Client: My target is a PadR family transcriptional regulator from an unclassified Pseudonocardia: MEVRDRRHVDLLLLATAATGPANGRELVDRVRERSGGLFTLPLPVVTHQLHRLTTNRLVQVTGDRGAQRRYSLTPLGERVLATRRREWEAFARGSTGVLDAAE
The starting nanobody is: QVQLVESGGGLVQAGGSLRLSCAASGYNLGLYIMGWFRQAPGKEREGVAAMAEVLGMILYADSVKGRFTISRDKGKNTVYLQMDSLKPEDTATYYCAALFLRRFSPGSIQWGQGTQVTVSS

Modelled complex:
Amino acid sequence: MEVRDRRHVDLLLLATAATGPANGRELVDRVRERSGGLFTLPLPVVTHQLHRLTTNRLVQVTGDRGAQRRYSLTPLGERVLATRRREWEAFARGSTGVLDAAE
Amino acid sequence: QVQLVESGGGLVQAGGSLRLSCAASGYNLGLYIMGWFRQAPGKEREGVAAMAEVLGMILYADSVKGRFTISRDKGKNTVYLQMDSLKPEDTATYYCAALFLRRFSPGSIQWGQGTQVTVSS
């Protein structure tokens, strides 16, 4: 299934890049593999969002071009990811209610 | 230790409906991305639907959009797949899976044992 919501794409990319430096193709493959094939991110979408995450200083780039270009989390990116994970855990623990997602 | 148990599969005529259930024991489903997969004989397993409450995420495969609905009952710690307008092509073993958001790795995916859905023409 293709993930299109920018918030979800950014989360998947941050969580995946946290596992080690990778080029865009490797990140596409990691998202698919680590989700058991549940999620797919098209390479153009990954490339676009990696540019935005780099501009926002959450991701850093090393190497030249193409397959030599590697993305990894900055210290800020690691903190943002950790904060997001804590927020999800707090929401899940506090959610005793009825928020089923409708279509 | 986390276990997922699917139920509600069976034989149904084309155009019919089934509701699959995935009951979880030993954990709060709110910490997970919940997904339904299916696998027909001789084909690769494919994702069908996913939800994660904390992300505001609901996703469907294009082949089931408008016919299938994923939902959750927090009181029973159970995820459902409502399948309407069933087609022979929907014939498969259906699996529930829980993906842990914090770890997000293939080794951390919890799988159910599967339930068979057969749609006759």
How does it sit?

Consultant: Every structure here, and every verdict on binding, is computed rather than measured. Numbering runs sequentially along each chain, without an antibody scheme. Binder I33, F37, A50, L59 and L99 gather around the target loop carrying L38 and F39. Binder V54, L55 and L101 meet the target's helical W88, while binder F104 lies against target L12, R34 and S35.

Client: In the model, do G56D and R103L tighten or loosen the complex?

Consultant: They tighten it, making this variant the baseline, the design that further substitutions build on. G56 only grazes target H8, whereas D56 forms a salt bridge with target R7. Position 103 has no stable contact either way, so the charge pair is the likelier cause, though it isn't isolated.

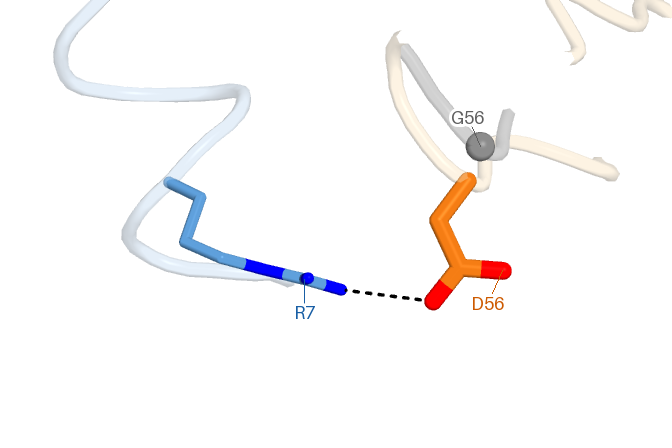
G56D beside target R7, with the old side chain gray, the new one orange and target residues blue. Only one of the repeated predictions is pictured each time, with dashes for its possible hydrogen bonds; the text counts only contacts that most of the models share.

Client: Does G30D with F100S improve binding?

Consultant: Yes, a predicted improvement, and both carry forward. G30 hardly reaches target A92; D30 rests against target F91 and A92 and hydrogen-bonds to S95, whose hydroxyl suits a carboxylate. Neither residue at 100 holds a contact. Binder L103 also settles against target L11 and A15, so the gain may be shared.

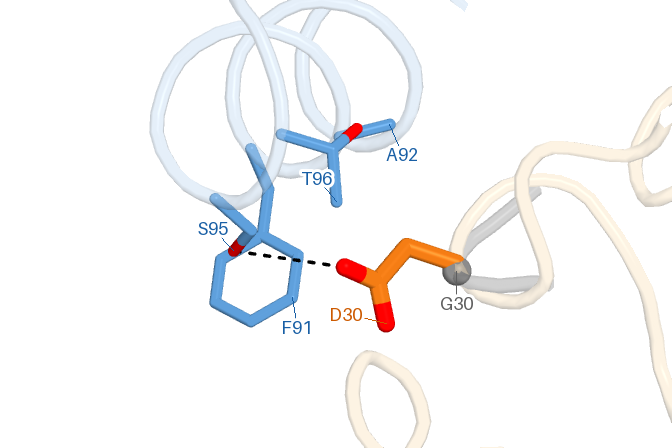
G30D with target F91, A92, S95 and T96.

Client: Is L101M with L103Y an upgrade?

Consultant: No, a sideways move in the model, so the baseline stays. M101 keeps leucine's contact with target W88, adding L11, L12 and a backbone hydrogen bond to R85. Y103 gives up target L11 and A15. Gains and losses may cancel.

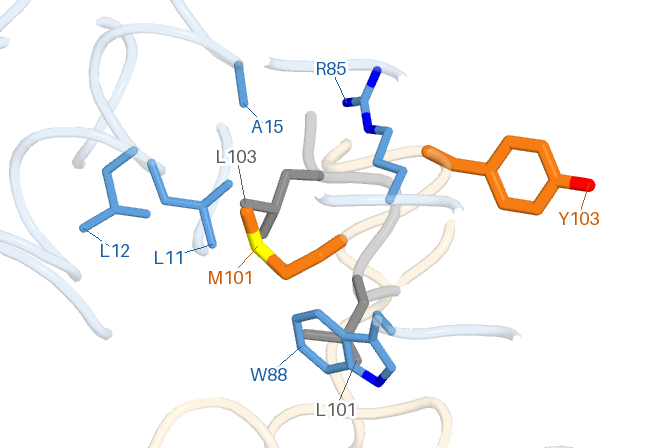
L101M and L103Y with target L11, L12, A15, R85 and W88.

Client: Up, down or flat: how do D56I and R102P affect binding?

Consultant: Down, by prediction. I56 trades the salt bridge to target R7 for a backbone hydrogen bond to H8. P102 touches target L11 and A15 but loses arginine's salt bridge to E89 and backbone bond to R85. The nonpolar replacements probably cannot repay those polar links.

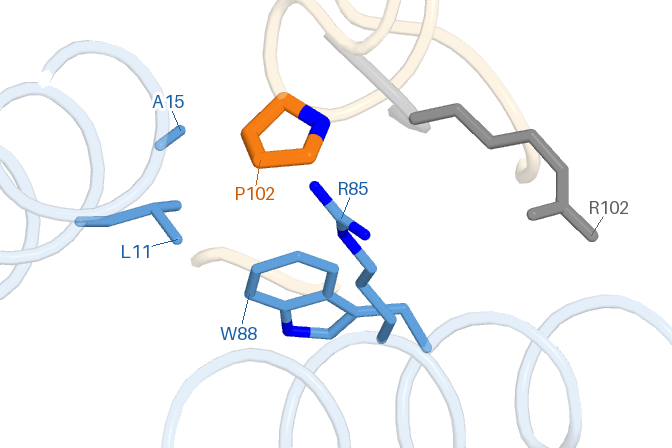
R102P with target L11, A15, R85 and W88, the old binder overlaid on the new pose.

Client: True or false: the G35S, A50Y variant binds less tightly than the baseline.

Consultant: True, it is predicted to bind far less tightly. In the baseline, binder A50 sits against target L38, which binder G35 just brushes. The variant has no reliable placement, so crowding by the larger side chains is only an inference.

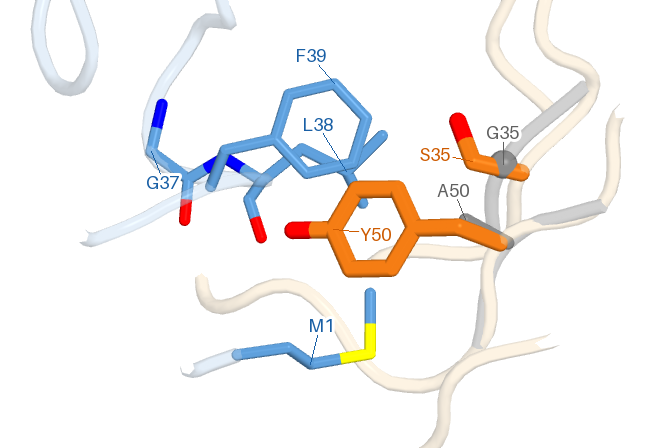
A50Y and G35S overlaid on the earlier pose, near target L38 and F39.

Client: After I33L and A50Y, does binding go down?

Consultant: Yes, predicted binding falls steeply, with no trustworthy pose. Binder I33 and A50 normally meet target F39 and L38 respectively. A50Y recurs here, suggesting that tyrosine is too bulky for this loop, although it never appears alone.

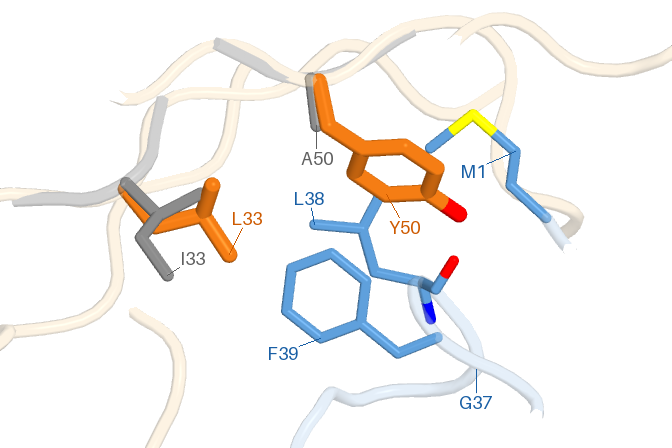
A50Y and I33L overlaid on the earlier pose, near target L38 and F39.

Client: Do A50F and F104H tighten or loosen the modelled complex?

Consultant: They loosen it greatly, leaving its geometry uncertain. A ring again replaces the methyl beside target L38. Meanwhile, more polar histidine replaces a phenylalanine nestled among target L12, A15, T16 and V31. Either substitution could be responsible.

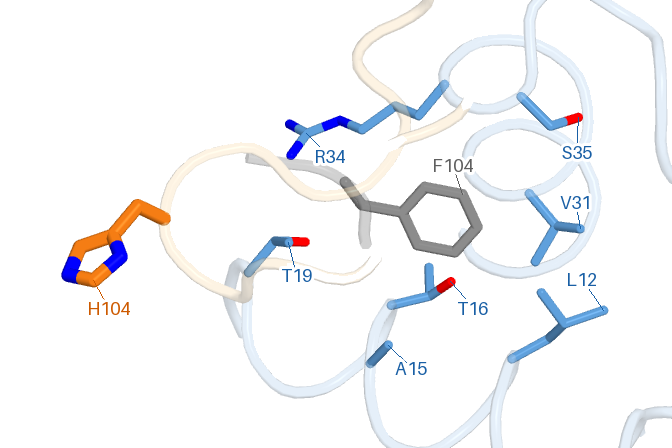
F104H overlaid on the earlier pose, among target L12, A15, T16, V31 and R34.

Client: Does L31F with L59V improve binding?

Consultant: No, a predicted regression. F31 touches target E89 and A92 just as leucine does. The shorter V59 keeps target M1 but loses F39, so reach may matter there, even though binder A50 picks up that ring.

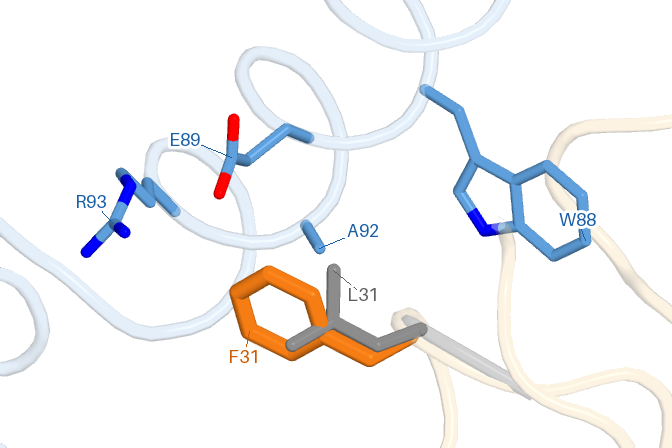
L31F with target W88, E89, A92 and R93.

Client: Is L55F with L103I an upgrade?

Consultant: No, a computed downgrade. F55 reproduces leucine's contacts with target H8, L11 and W88. I103 leaves target L11 and A15 and merely skims R85. Since tyrosine also loses that patch, leucine's shape may suit it particularly well.

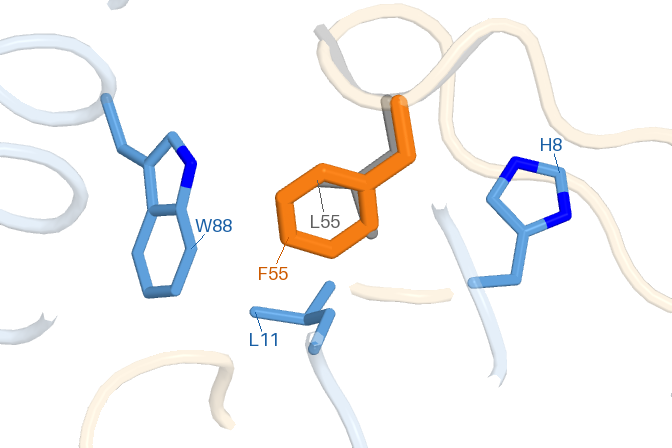
L55F with target H8, L11 and W88.

Client: Up, down or flat for L31F with F104Y?

Consultant: Down, in the model. F31 keeps target A92 but loses E89. Y104 retains target A15 and the backbone bond to R34 and reaches T19, but sheds packing against L12, T16, V31, R34 and S35. Its hydroxyl may be unwelcome in that largely nonpolar site, though L31F could contribute.

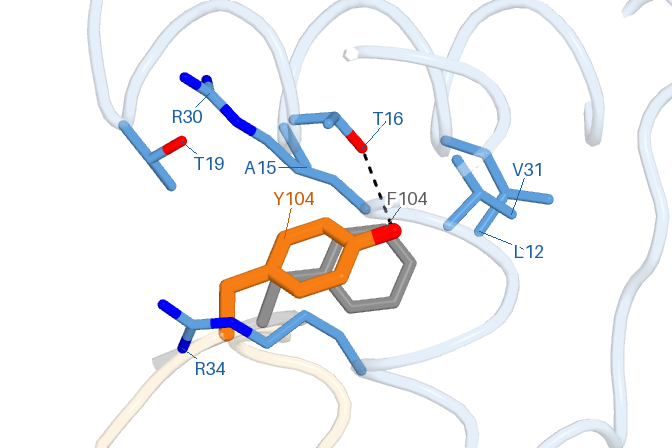
F104Y with target L12, A15, T16, T19, V31 and R34.

Client: True or false: the D30N, I109F variant binds less tightly than the baseline.

Consultant: False; predicted binding is roughly equal, and neither substitution is kept. N30 holds target A92 but loses F91 and the S95 hydrogen bond. F109 adds target G36 to isoleucine's contact with S35, perhaps compensating.

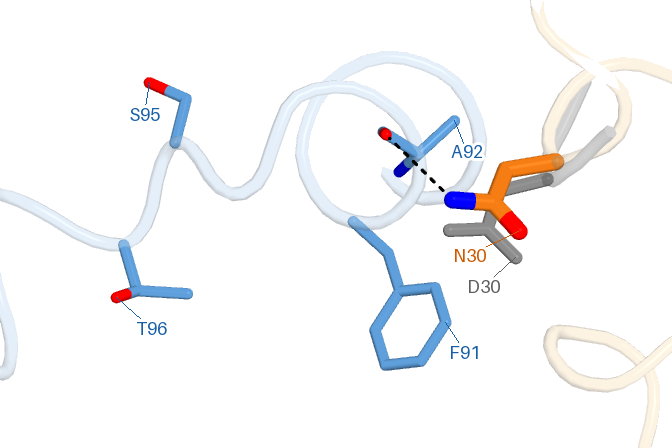
D30N with target F91, A92, S95 and T96.

Client: After A50I and R102S, does binding drop?

Consultant: Yes, computed binding drops sharply. I50 reaches beyond target L38 to M1 and F39, while binder L59 loses both, suggesting that bulk at 50 displaces a neighbour. S102 keeps the backbone bond to target R85 but lacks the charge for arginine's salt bridge to E89.

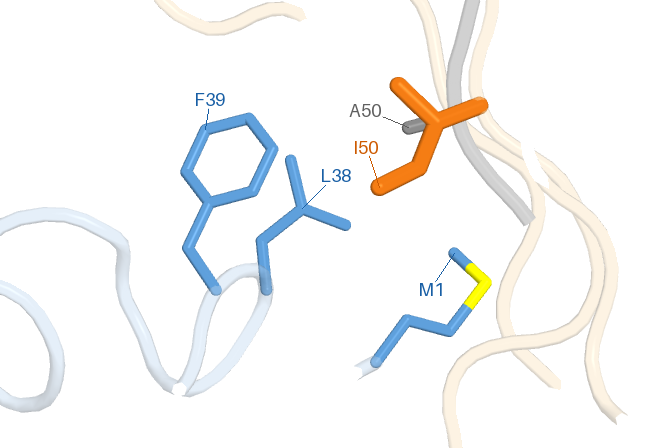
A50I with target M1, L38 and F39.

Client: Do L99F and S108D tighten or loosen the complex?

Consultant: They loosen the modelled complex. F99 meets target S35 and L38 as leucine does, D108 loses serine's faint touch on target R34, and binder D30 slips off target F91. These small shifts don't clearly explain the result.

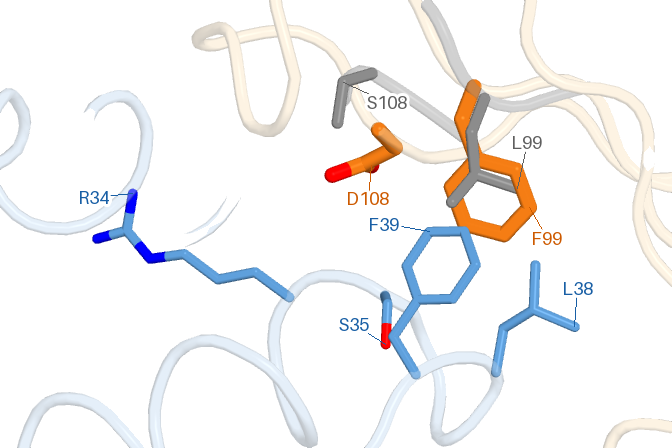
L99F and S108D with target R34, S35, L38 and F39.

Client: Does V54F with L101M improve binding?

Consultant: Yes, a predicted improvement, and the new baseline. F54 keeps valine's contacts with target W88 and F91 and extends to R84 and E87. M101 adds target R85 and E89 to W88. An aromatic ring plausibly covers this helix better, and L101M brings no net gain alongside L103Y, but neither substitution is isolated.

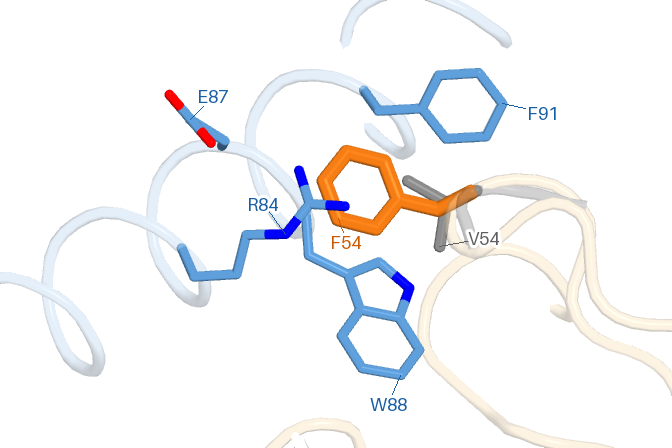
V54F with target R84, E87, W88 and F91.

Client: Is D56Y with L59G an upgrade?

Consultant: No, a large predicted downgrade, without a dependable pose. Tyrosine removes the charge that pairs with target R7, and glycine removes the side chain covering target M1 and F39. Both losses could matter.

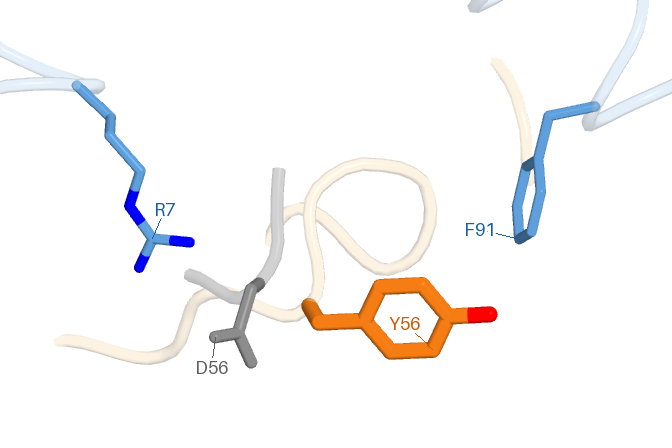
D56Y overlaid on the earlier pose, with target R7 and F91.

Client: Up, down or flat for D30G with L99R?

Consultant: Far down in the prediction, which cannot place the binder with confidence. Glycine removes the side chain lying against target F91 and A92. Arginine brings a charge where L99 meets target S35 and L38, and burying it would probably be costly.

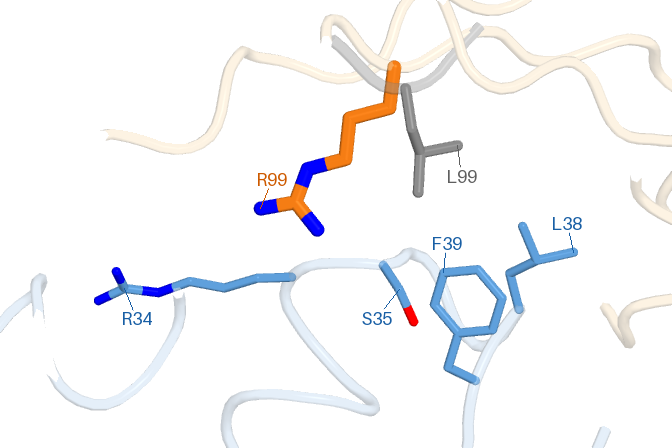
L99R overlaid on the earlier pose, with target R34, S35, L38 and F39.

Client: True or false: the G35D, L59K variant binds less tightly than the baseline.

Consultant: True, expected binding is much weaker, and no convincing pose emerges. Binder G35 borders target L38, and binder L59 covers target M1 and F39. Both substitutions put charge beside greasy side chains, a likely mismatch.

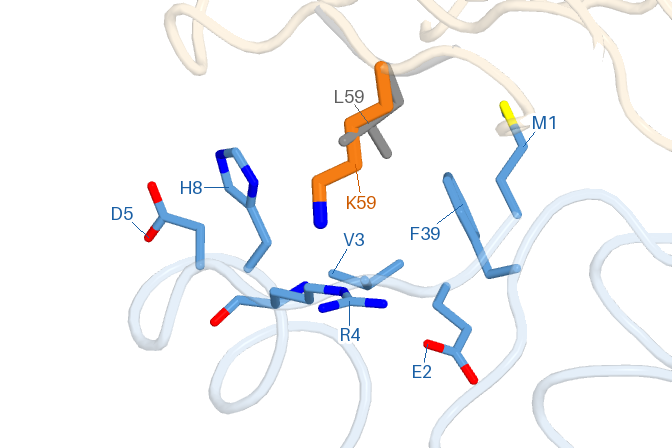
L59K overlaid on the earlier pose, with target M1, V3, H8 and F39.

Client: After I33T and L55Y, does binding go down?

Consultant: Yes, modelled binding falls a long way. The smaller, polar T33 keeps target F39 but loses W88. Y55 preserves leucine's contacts with target H8, L11 and W88, while binder F54 loses target R84. Poorer packing around the tryptophan is plausible, though the contacts hardly explain so large a fall.

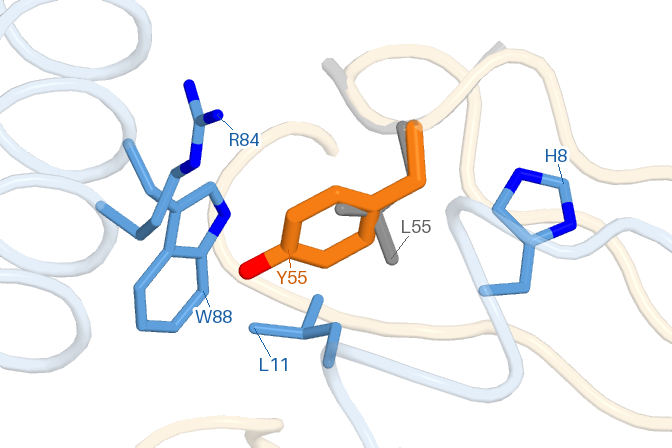
L55Y with target H8, L11, R84 and W88.

Client: Which design comes out best overall?

Consultant: The one carrying G30D, V54F, G56D, F100S, L101M and R103L. It is predicted to bind far better than the start, with a confidently modelled interface: QVQLVESGGGLVQAGGSLRLSCAASGYNLDLYIMGWFRQAPGKEREGVAAMAEFLDMILYADSVKGRFTISRDKGKNTVYLQMDSLKPEDTATYYCAALSMRLFSPGSIQWGQGTQVTVSS

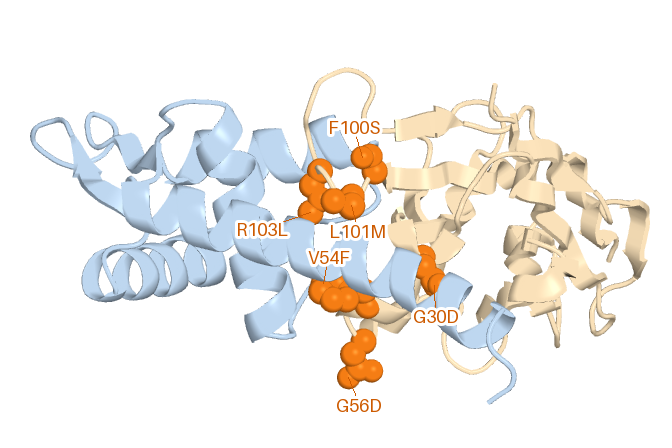
The final complex, target pale blue and binder pale orange, with side chains that differ from the start as orange spheres.

Client: What does this target want from a binder?

Consultant: The predictions favor a closely fitted hydrophobic surface. Around target L38 and F39, that means small binder residues at 35 and 50 and aliphatic I33, L59 and L99. Around target W88, they favor binder F54's ring with nonpolar L55 and M101. Binder L103 and F104 cover the target helix bearing L11, L12 and A15. Polar links complete the fit: binder D56 pairs with target R7, while binder D30 and R102 make backbone hydrogen bonds to target W88 and R85.

Because the substitutions come in pairs, single-position lessons remain inferences. Still, the predictions argue against bulk at 50, charge at 35, 59 or 99, shortening 59, rings at 31 or 55, more polar residues at 33 or 104, and losing the acid at 56 or the arginine at 102.